A lysine in a surface loop of bacteriophage lambda head decoration protein D meets the nanobody studied here in two ways, hydrogen bonding to its backbone and lying against one of its aromatic rings. Around this lysine, the target offers small polar residues, acidic side chains and a nonpolar patch on neighbouring strands. All structures and effects below are computed, by comparing predicted interfaces, and none is measured.

Target sequence: MSMHEVIENATSFDELLAGPEITPLTKNILLKKGTAYKRGMLITEQKTASTQTAAGGVADYVLKDDIDLTEAGEDTAGTVYVSGRFNREKIVLAEGDTVEAHEAELRLRNILFTSLK

Starting nanobody sequence: QVQLQESGGGLVQAGGSLRLSCAASGRTSTIKDIGWFRQAPGKEREFVAAIKLSDGSTKYVDSVKGRFTISRDNSKNTVYLEMNSLKPEDTAVYYCGAFLNDGRISSNENMYFYWGQGTQVTVSS

Co-folded model of the target and the binder:
Amino acid sequence: MSMHEVIENATSFDELLAGPEITPLTKNILLKKGTAYKRGMLITEQKTASTQTAAGGVADYVLKDDIDLTEAGEDTAGTVYVSGRFNREKIVLAEGDTVEAHEAELRLRNILFTSLK
Amino acid sequence: QVQLQESGGGLVQAGGSLRLSCAASGRTSTIKDIGWFRQAPGKEREFVAAIKLSDGSTKYVDSVKGRFTISRDNSKNTVYLEMNSLKPEDTAVYYCGAFLNDGRISSNENMYFYWGQGTQVTVSS
Repeated sequence: MSMHEVIENATSFDELLAGPEITPLTKNILLKKGTAYKRGMLITEQKTASTQTAAGGVADYVLKDDIDLTEAGEDTAGTVYVSGRFNREKIVLAEGDTVEAHEAELRLRNILFTSLK
Repeated sequence: QVQLQESGGGLVQAGGSLRLSCAASGRTSTIKDIGWFRQAPGKEREFVAAIKLSDGSTKYVDSVKGRFTISRDNSKNTVYLEMNSLKPEDTAVYYCGAFLNDGRISSNENMYFYWGQGTQVTVSS
């Protein structure tokens, strides 16, 4: 059975996906070893391996799945959303960061935020 | 892989005290911080206190400052929450969580990767 991008899953149990207005498409990217990643993190794509977006950084994607790479021997593929409409309250941010700081740059990638509260 | 186990919960009269323990096992060297969160019936899980295992620095939610103290015993891979002057509104299931990344202590439950099963604290008036 192969994994495919799935357009019918525009909402989710954990309320990270916030609606169908933009299809939540995915791809795999290489994540840098030595740390842990949580579903809903903003991710900054880098030439070698990608990391969680830092405050003041440029966000590219939203991470789809948890992955613990703290003791990984090598950088490892993870799945990111490349488009979609997301609940801003469920985005997982580095300390001192905000969704507002990244909203304009992510809109250019068809990644939009709303509040479900 | 990290496993966390809470203990020390129970029933106590208002004004009383309890000491909760969070014992870590497995790959404990990956843990940077241990945080305590609590969830009352019908409410969302909320931050209580956390401690950075490397230097012992702490963070508390305002409603528990002066009443609760978080501490560590790295030789036993255990973090403690001493709860004094307990009030009925402190009644909740208390969970400990493990934060695995470098950085400042986070009060956001979504940043914690591994969780215990919880221990009930009930404060009667």

Residues are numbered sequentially along each chain, not by an antibody scheme. The binder engages mainly through CDR3, with further contacts from CDR1 and CDR2. Substitutions are always in the binder, and each candidate is built on and compared with the reference, the best design so far, initially the starting nanobody.

Under Arg27Tyr, in CDR1, predicted affinity goes down. The arginine forms a salt bridge with target Glu71, which a neutral, bulky ring cannot reproduce. The candidate has no reliable modelled pose, so what the tyrosine does instead is unknown.

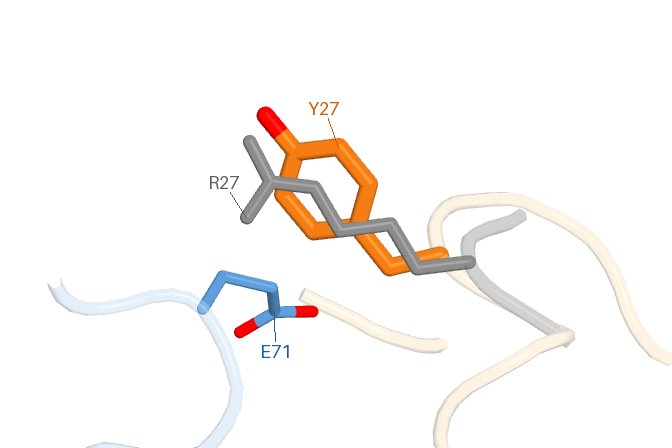
Arg27Tyr beside target Glu71, with the old side chain in gray, the new one in orange and target residues in blue. Only one of the repeated predictions is pictured each time, with dashes for its possible hydrogen bonds; only those that persist from model to model count as bonds in the text.

The combination of Ser29Thr, Lys59Thr and Phe113Tyr seems to hurt predicted binding badly. In the reference, Ser29 grazes target Glu71, Lys59 in CDR2 pairs with target Glu95, and Phe113 in CDR3 rests against target Ala36, Lys38, Asp66, Ile67 and Asp68. The candidate cannot be placed with confidence. Either the lost charge or the added ring hydroxyl could matter, but their effects are not separated.

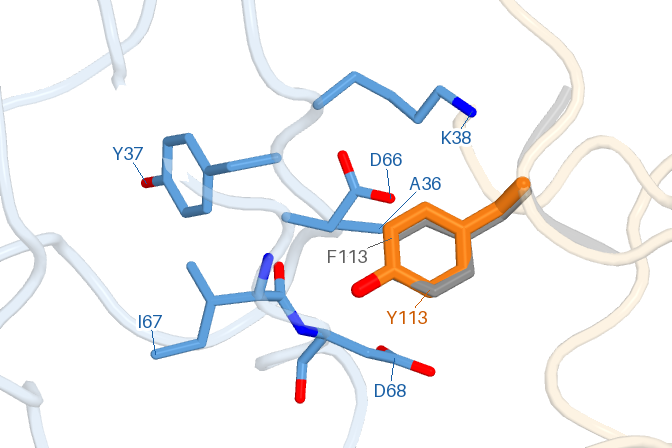
Phe113Tyr with target Ala36 to Lys38 and Asp66 to Asp68.

Carrying Leu100Phe, the binder is predicted to bind far worse than the reference. This CDR3 leucine lies against target Ala36 and Thr70. The variant's pose is uncertain, but a rigid ring may be too large for that space.

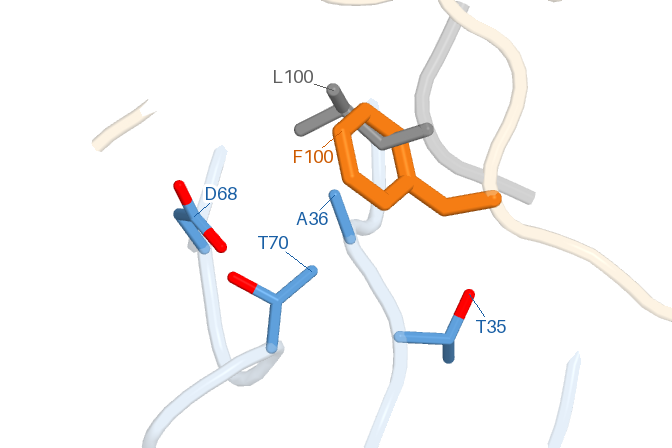
Leu100Phe with target Thr35, Ala36, Asp68 and Thr70.

For Asn110Ser, in CDR3, computed affinity is similar to that of the reference, which is retained. Serine touches target Val92 as asparagine does, although binder Phe113 slips away from target Asp66. The amide appears dispensable.

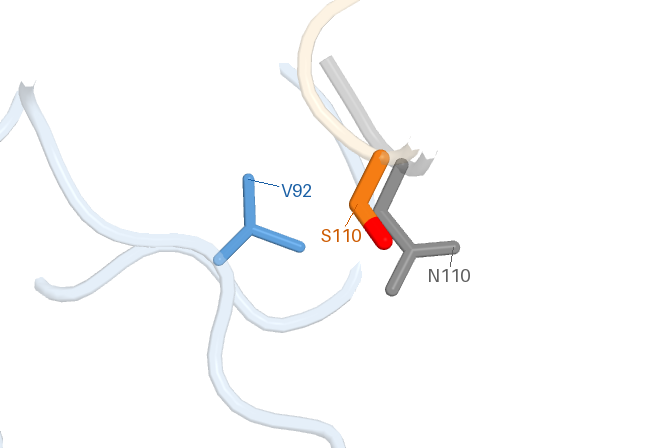
Asn110Ser beside target Val92.

Under Phe113Leu, predicted affinity falls steeply, and no dependable pose emerges. Leucine is still hydrophobic, but probably lacks the broad, flat face with which phenylalanine bridges the target loops bearing Lys38 and Ile67.

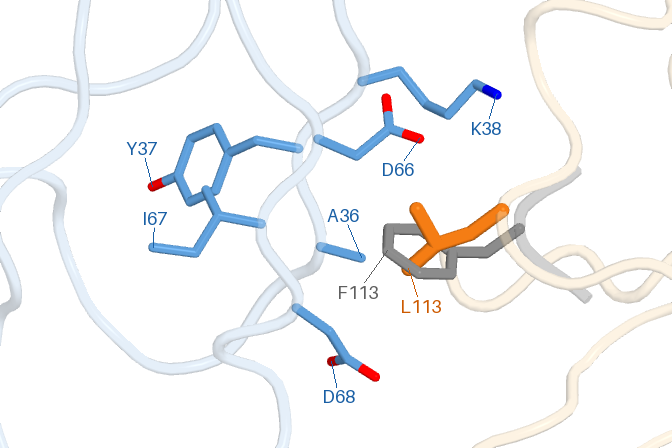
Phe113Leu with target Ala36 to Lys38 and Asp66 to Asp68.

The Tyr114Phe substitution seems to hurt modelled binding. It removes only the hydroxyl through which this CDR3 residue hydrogen bonds to target Asp68. That bond is therefore likely to matter, although the variant's placement is too uncertain to show the consequences.

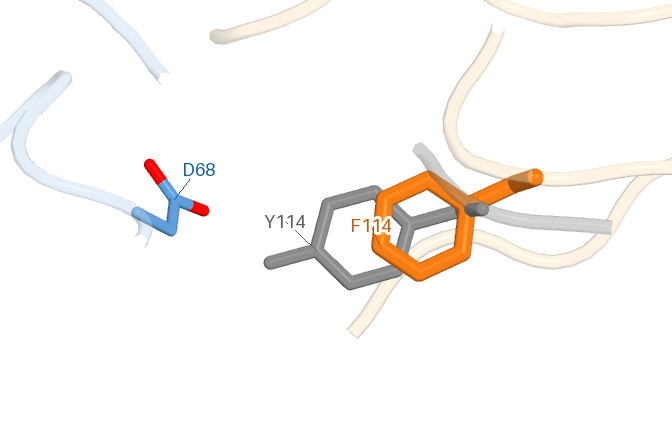
Tyr114Phe beside target Asp68.

Carrying Leu100Ile, the binder is expected to bind far worse than the reference, and its position on the target is unresolved. Isoleucine matches leucine in size and hydrophobicity but branches nearer the backbone, suggesting that the fit against target Ala36 and Thr70 depends on shape.

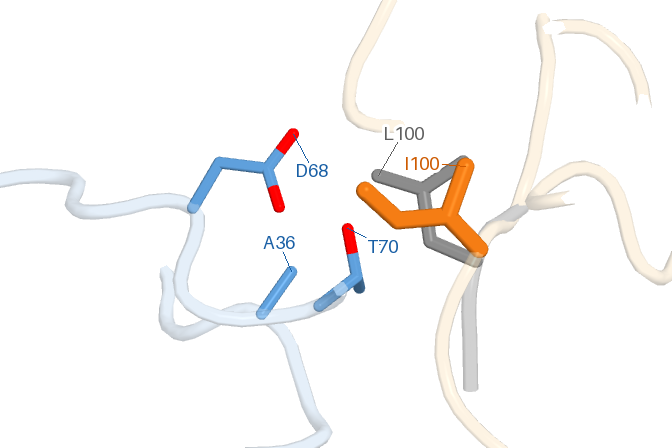
Leu100Ile, laid onto the reference pose, with target Ala36, Asp68 and Thr70.

For Leu100Arg, computed affinity is much lower. Although target Asp68 and Glu71 offer negative charge nearby, no convincing pose results. A long, charged side chain seems a poor replacement for leucine's compact nonpolar contact.

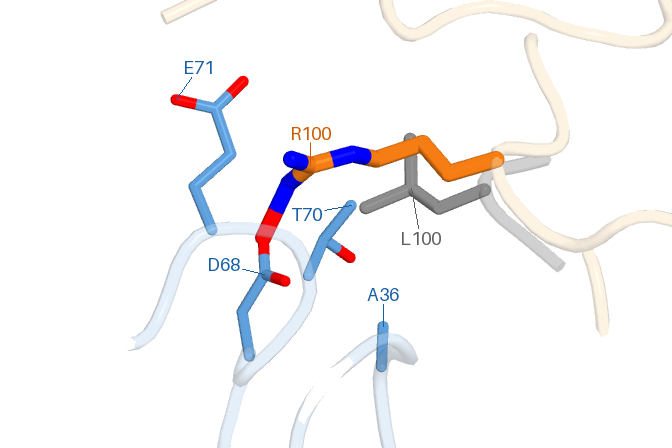
Leu100Arg with target Ala36, Asp68, Thr70 and Glu71.

Under Arg104Pro, in CDR3, predicted affinity goes up, and this candidate becomes the reference. The arginine lies against target Glu95 without forming a salt bridge, and proline keeps that contact, while binder Met111 gains one with target Gln52. Proline restricts backbone motion and may hold the loop in a suitable shape.

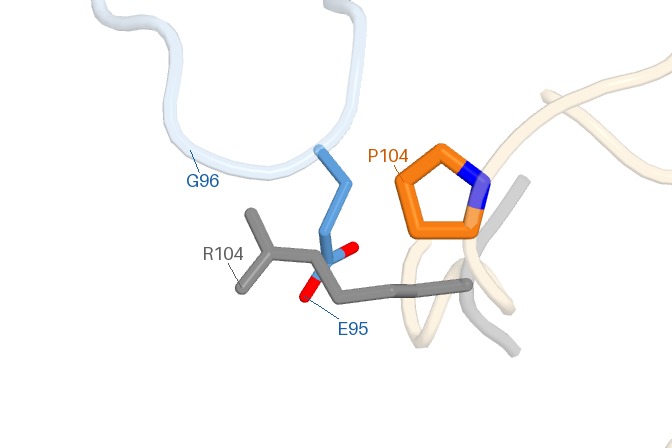
Arg104Pro with target Glu95 and Gly96.

Together, Leu100Arg, Asn101Thr and Asn110Gln seem to hurt predicted binding. Arg100 now forms a salt bridge with target Asp68 and a backbone-to-backbone hydrogen bond with target Ala36. Thr101 keeps asparagine's bond to the Ala36 backbone but loses that to target Thr35. Gln110 still touches target Val92 and adds bonds to target Lys38 and the Glu89 backbone, and binder Ser29 and Asp102 also gain hydrogen bonds.

However, binder Phe113 loses target Ile67 and Asp68, and binder Tyr114 loses its bond to Asp68. The new polar contacts apparently fail to repay this disruption, though no single substitution can be blamed.

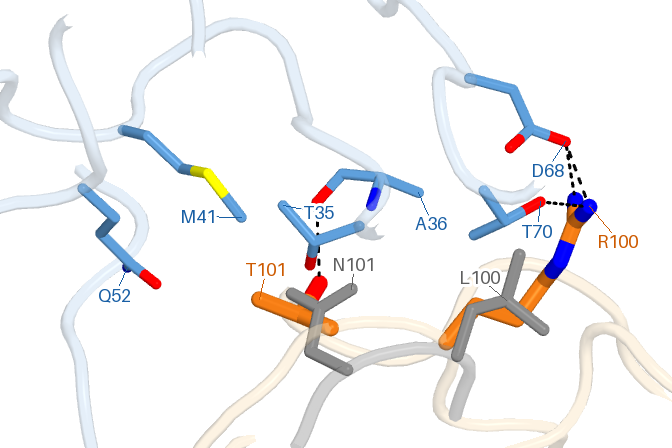
Leu100Arg and Asn101Thr with target Thr35, Ala36, Met41, Gln52, Asp68 and Thr70.

Carrying Asn110Tyr, the binder is predicted to bind worse than the reference. Tyrosine hydrogen bonds to target Lys90 but gives up the contact with target Val92, suggesting that a large ring fits poorly where asparagine sits.

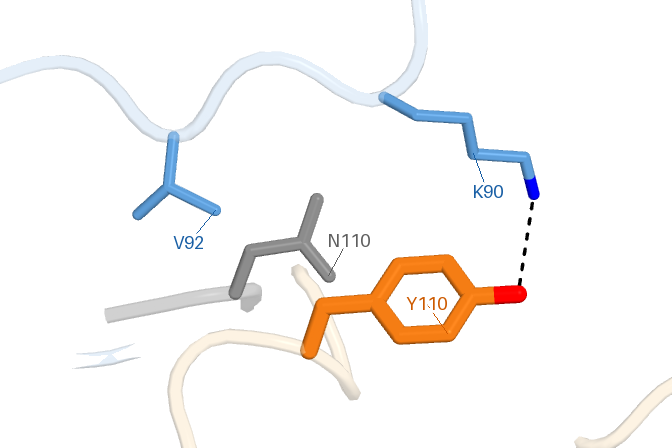
Asn110Tyr with target Lys90 and Val92.

For Lys59His, Ser107Lys and Asn110Phe combined, computed affinity is far lower, with no trustworthy pose. In the reference, both Lys59 and the backbone of CDR3 Ser107 engage target Glu95, while Asn110 touches target Val92. Histidine is mostly neutral and so a weak partner for glutamate, and phenylalanine again puts bulk at position 110, but the cause remains unassigned.

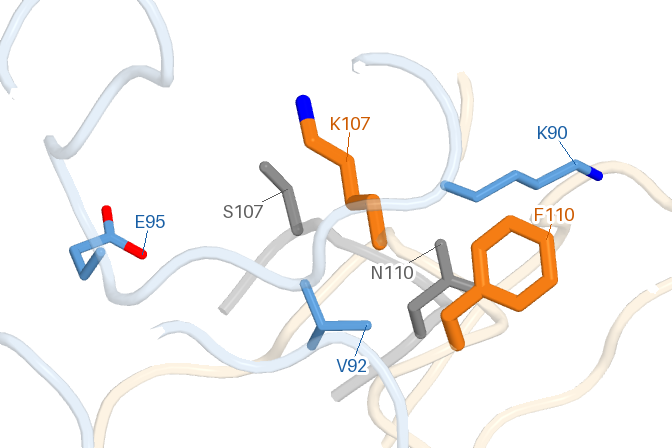
Asn110Phe and Ser107Lys with target Lys90, Val92 and Glu95.

Under Asn110Gly, predicted affinity rises sharply, and the candidate becomes the reference. The contact with target Val92 gives way to a hydrogen bond from the binder's backbone to target Lys38. Binder Asn108 also bonds to the backbone of target Leu93, and binder Met111 reaches that leucine. Glycine's small size and conformational freedom plausibly let the loop settle in a way that even serine does not. The Lys38 bond alone may not explain the gain, since the candidate containing Gln110 also forms it.

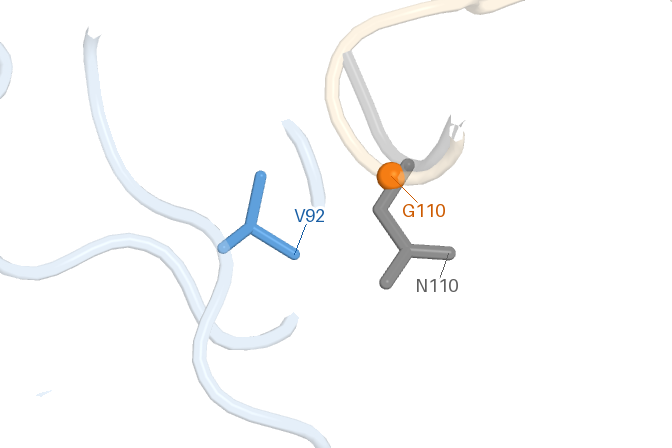
Asn110Gly beside target Val92.

The Ser29Thr substitution seems to do nothing to modelled affinity and is not kept. Either side chain only brushes target Glu71, as befits a peripheral CDR1 position. Binder Met111 loses its contact with target Leu93 at no evident cost.

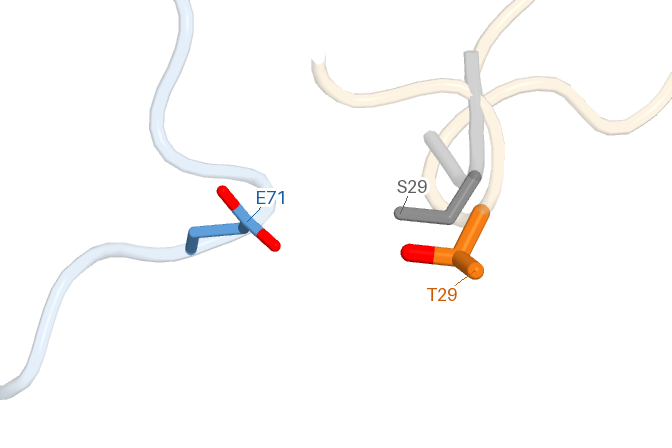
Ser29Thr beside target Glu71.

Carrying Arg27Ser, Ser107Thr and Tyr112Trp, the binder is predicted to bind better than the reference, and replaces it. Ser27 hydrogen bonds to target Glu71 in place of the salt bridge, so a positive charge here is not indispensable. Thr107 loses the backbone bond to target Glu95 and makes no steady contact, while Trp112 in CDR3 preserves tyrosine's backbone bond to target Lys38. Binder Asn108 and Met111 both release target Leu93. These contacts do not explain the gain, and no one substitution can be credited.

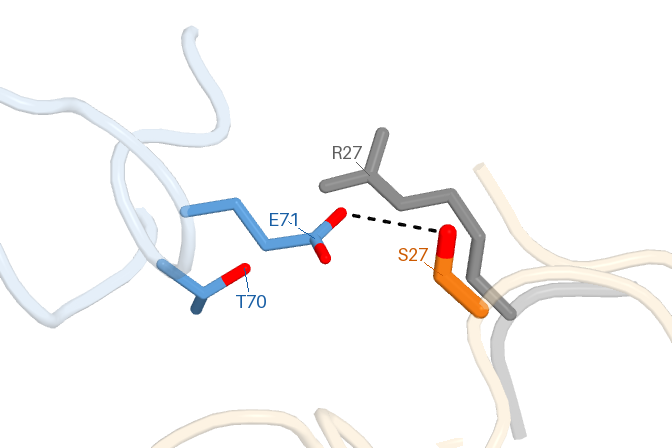
Arg27Ser with target Thr70 and Glu71.

For Thr30Trp, in CDR1, computed affinity is much lower. Tryptophan touches target Thr70 and Glu71 as threonine does, but in CDR3 Asn101 loses its packing against target Ala36 and Gly110 its bond to target Lys38. Bulk at this edge may shift the binder enough to loosen the centre.

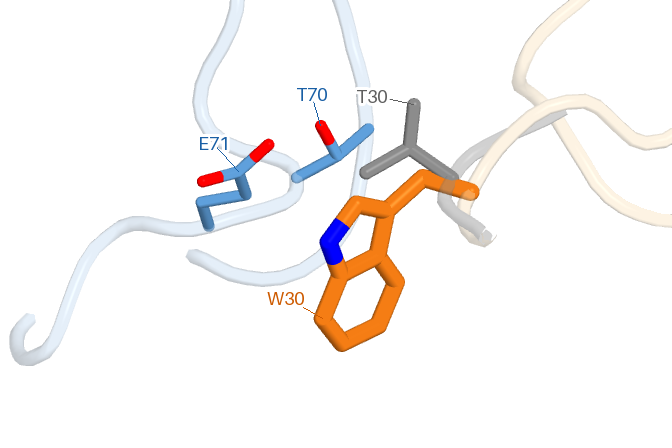
Thr30Trp with target Thr70 and Glu71.

Under Asn101Trp, predicted affinity goes down. Tryptophan retains the bond to the target's Ala36 backbone and spreads over Ala36, Lys38 and Met41, but forfeits the hydrogen bond to target Thr35. Binder Leu100 loses target Thr70, and binder Met111 loses target Met41. The ring seems to gain its contacts at its neighbours' expense.

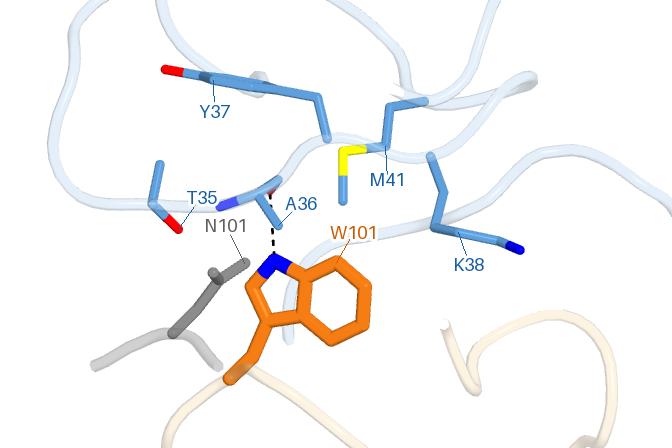
Asn101Trp with target Thr35 to Lys38 and Met41.

Combining Pro104Arg, Thr107Ser and Phe113Trp seems to hurt predicted binding severely. The first two restore starting residues, and both now hydrogen bond to target Glu95, while binder Asn108 and Met111 regain target Leu93. Trp113 covers the same target residues as phenylalanine, yet binder Asn101 loses its packing against target Ala36 and Gly110 its bond to target Lys38. The larger ring may displace the loop, but the reversions could also contribute, given proline's earlier benefit.

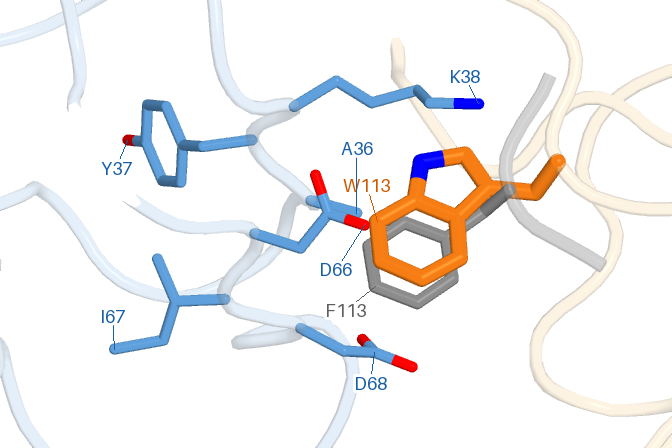
Phe113Trp with target Ala36 to Lys38 and Asp66 to Asp68.

The best design overall carries Arg27Ser, Arg104Pro, Ser107Thr, Asn110Gly and Tyr112Trp. Its interface is modelled with confidence, and it is predicted to bind far better than the starting nanobody.

Final nanobody sequence: QVQLQESGGGLVQAGGSLRLSCAASGSTSTIKDIGWFRQAPGKEREFVAAIKLSDGSTKYVDSVKGRFTISRDNSKNTVYLEMNSLKPEDTAVYYCGAFLNDGPISTNEGMWFYWGQGTQVTVSS

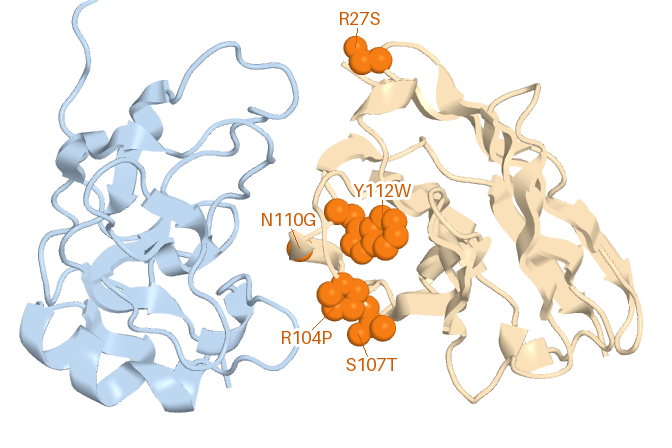
The final complex, with the target in pale blue, the binder in pale orange and side chains that differ from the start as orange spheres.

Against this target, the predictions favor a closely fitted CDR3. Its core is leucine at binder position 100 against target Ala36 and Thr70, asparagine at 101 bonding to target Thr35 and the Ala36 backbone, phenylalanine at 113 spanning the target's Lys38 and Ile67 loops, and a tyrosine hydroxyl at 114 for target Asp68. Glycine at 110 and proline at 104 are each favored, probably for their effect on loop shape. Target Lys38 is met by the binder's backbone at 110 and 112, the latter accommodating tyrosine or tryptophan, while Met111, never varied, covers target Met41, Gln52 and Val92. In CDR1, small polar residues at 27 and 30 suit the edge formed by target Thr70 and Glu71.

The predictions disfavor aromatic bulk at binder positions 27, 30, 100, 101 and 110, and even conservative replacement of Leu100, Phe113 or Tyr114. They also argue against adding salt bridges or peripheral hydrogen bonds at the expense of the fit around target Ala36, Lys38 and Asp68.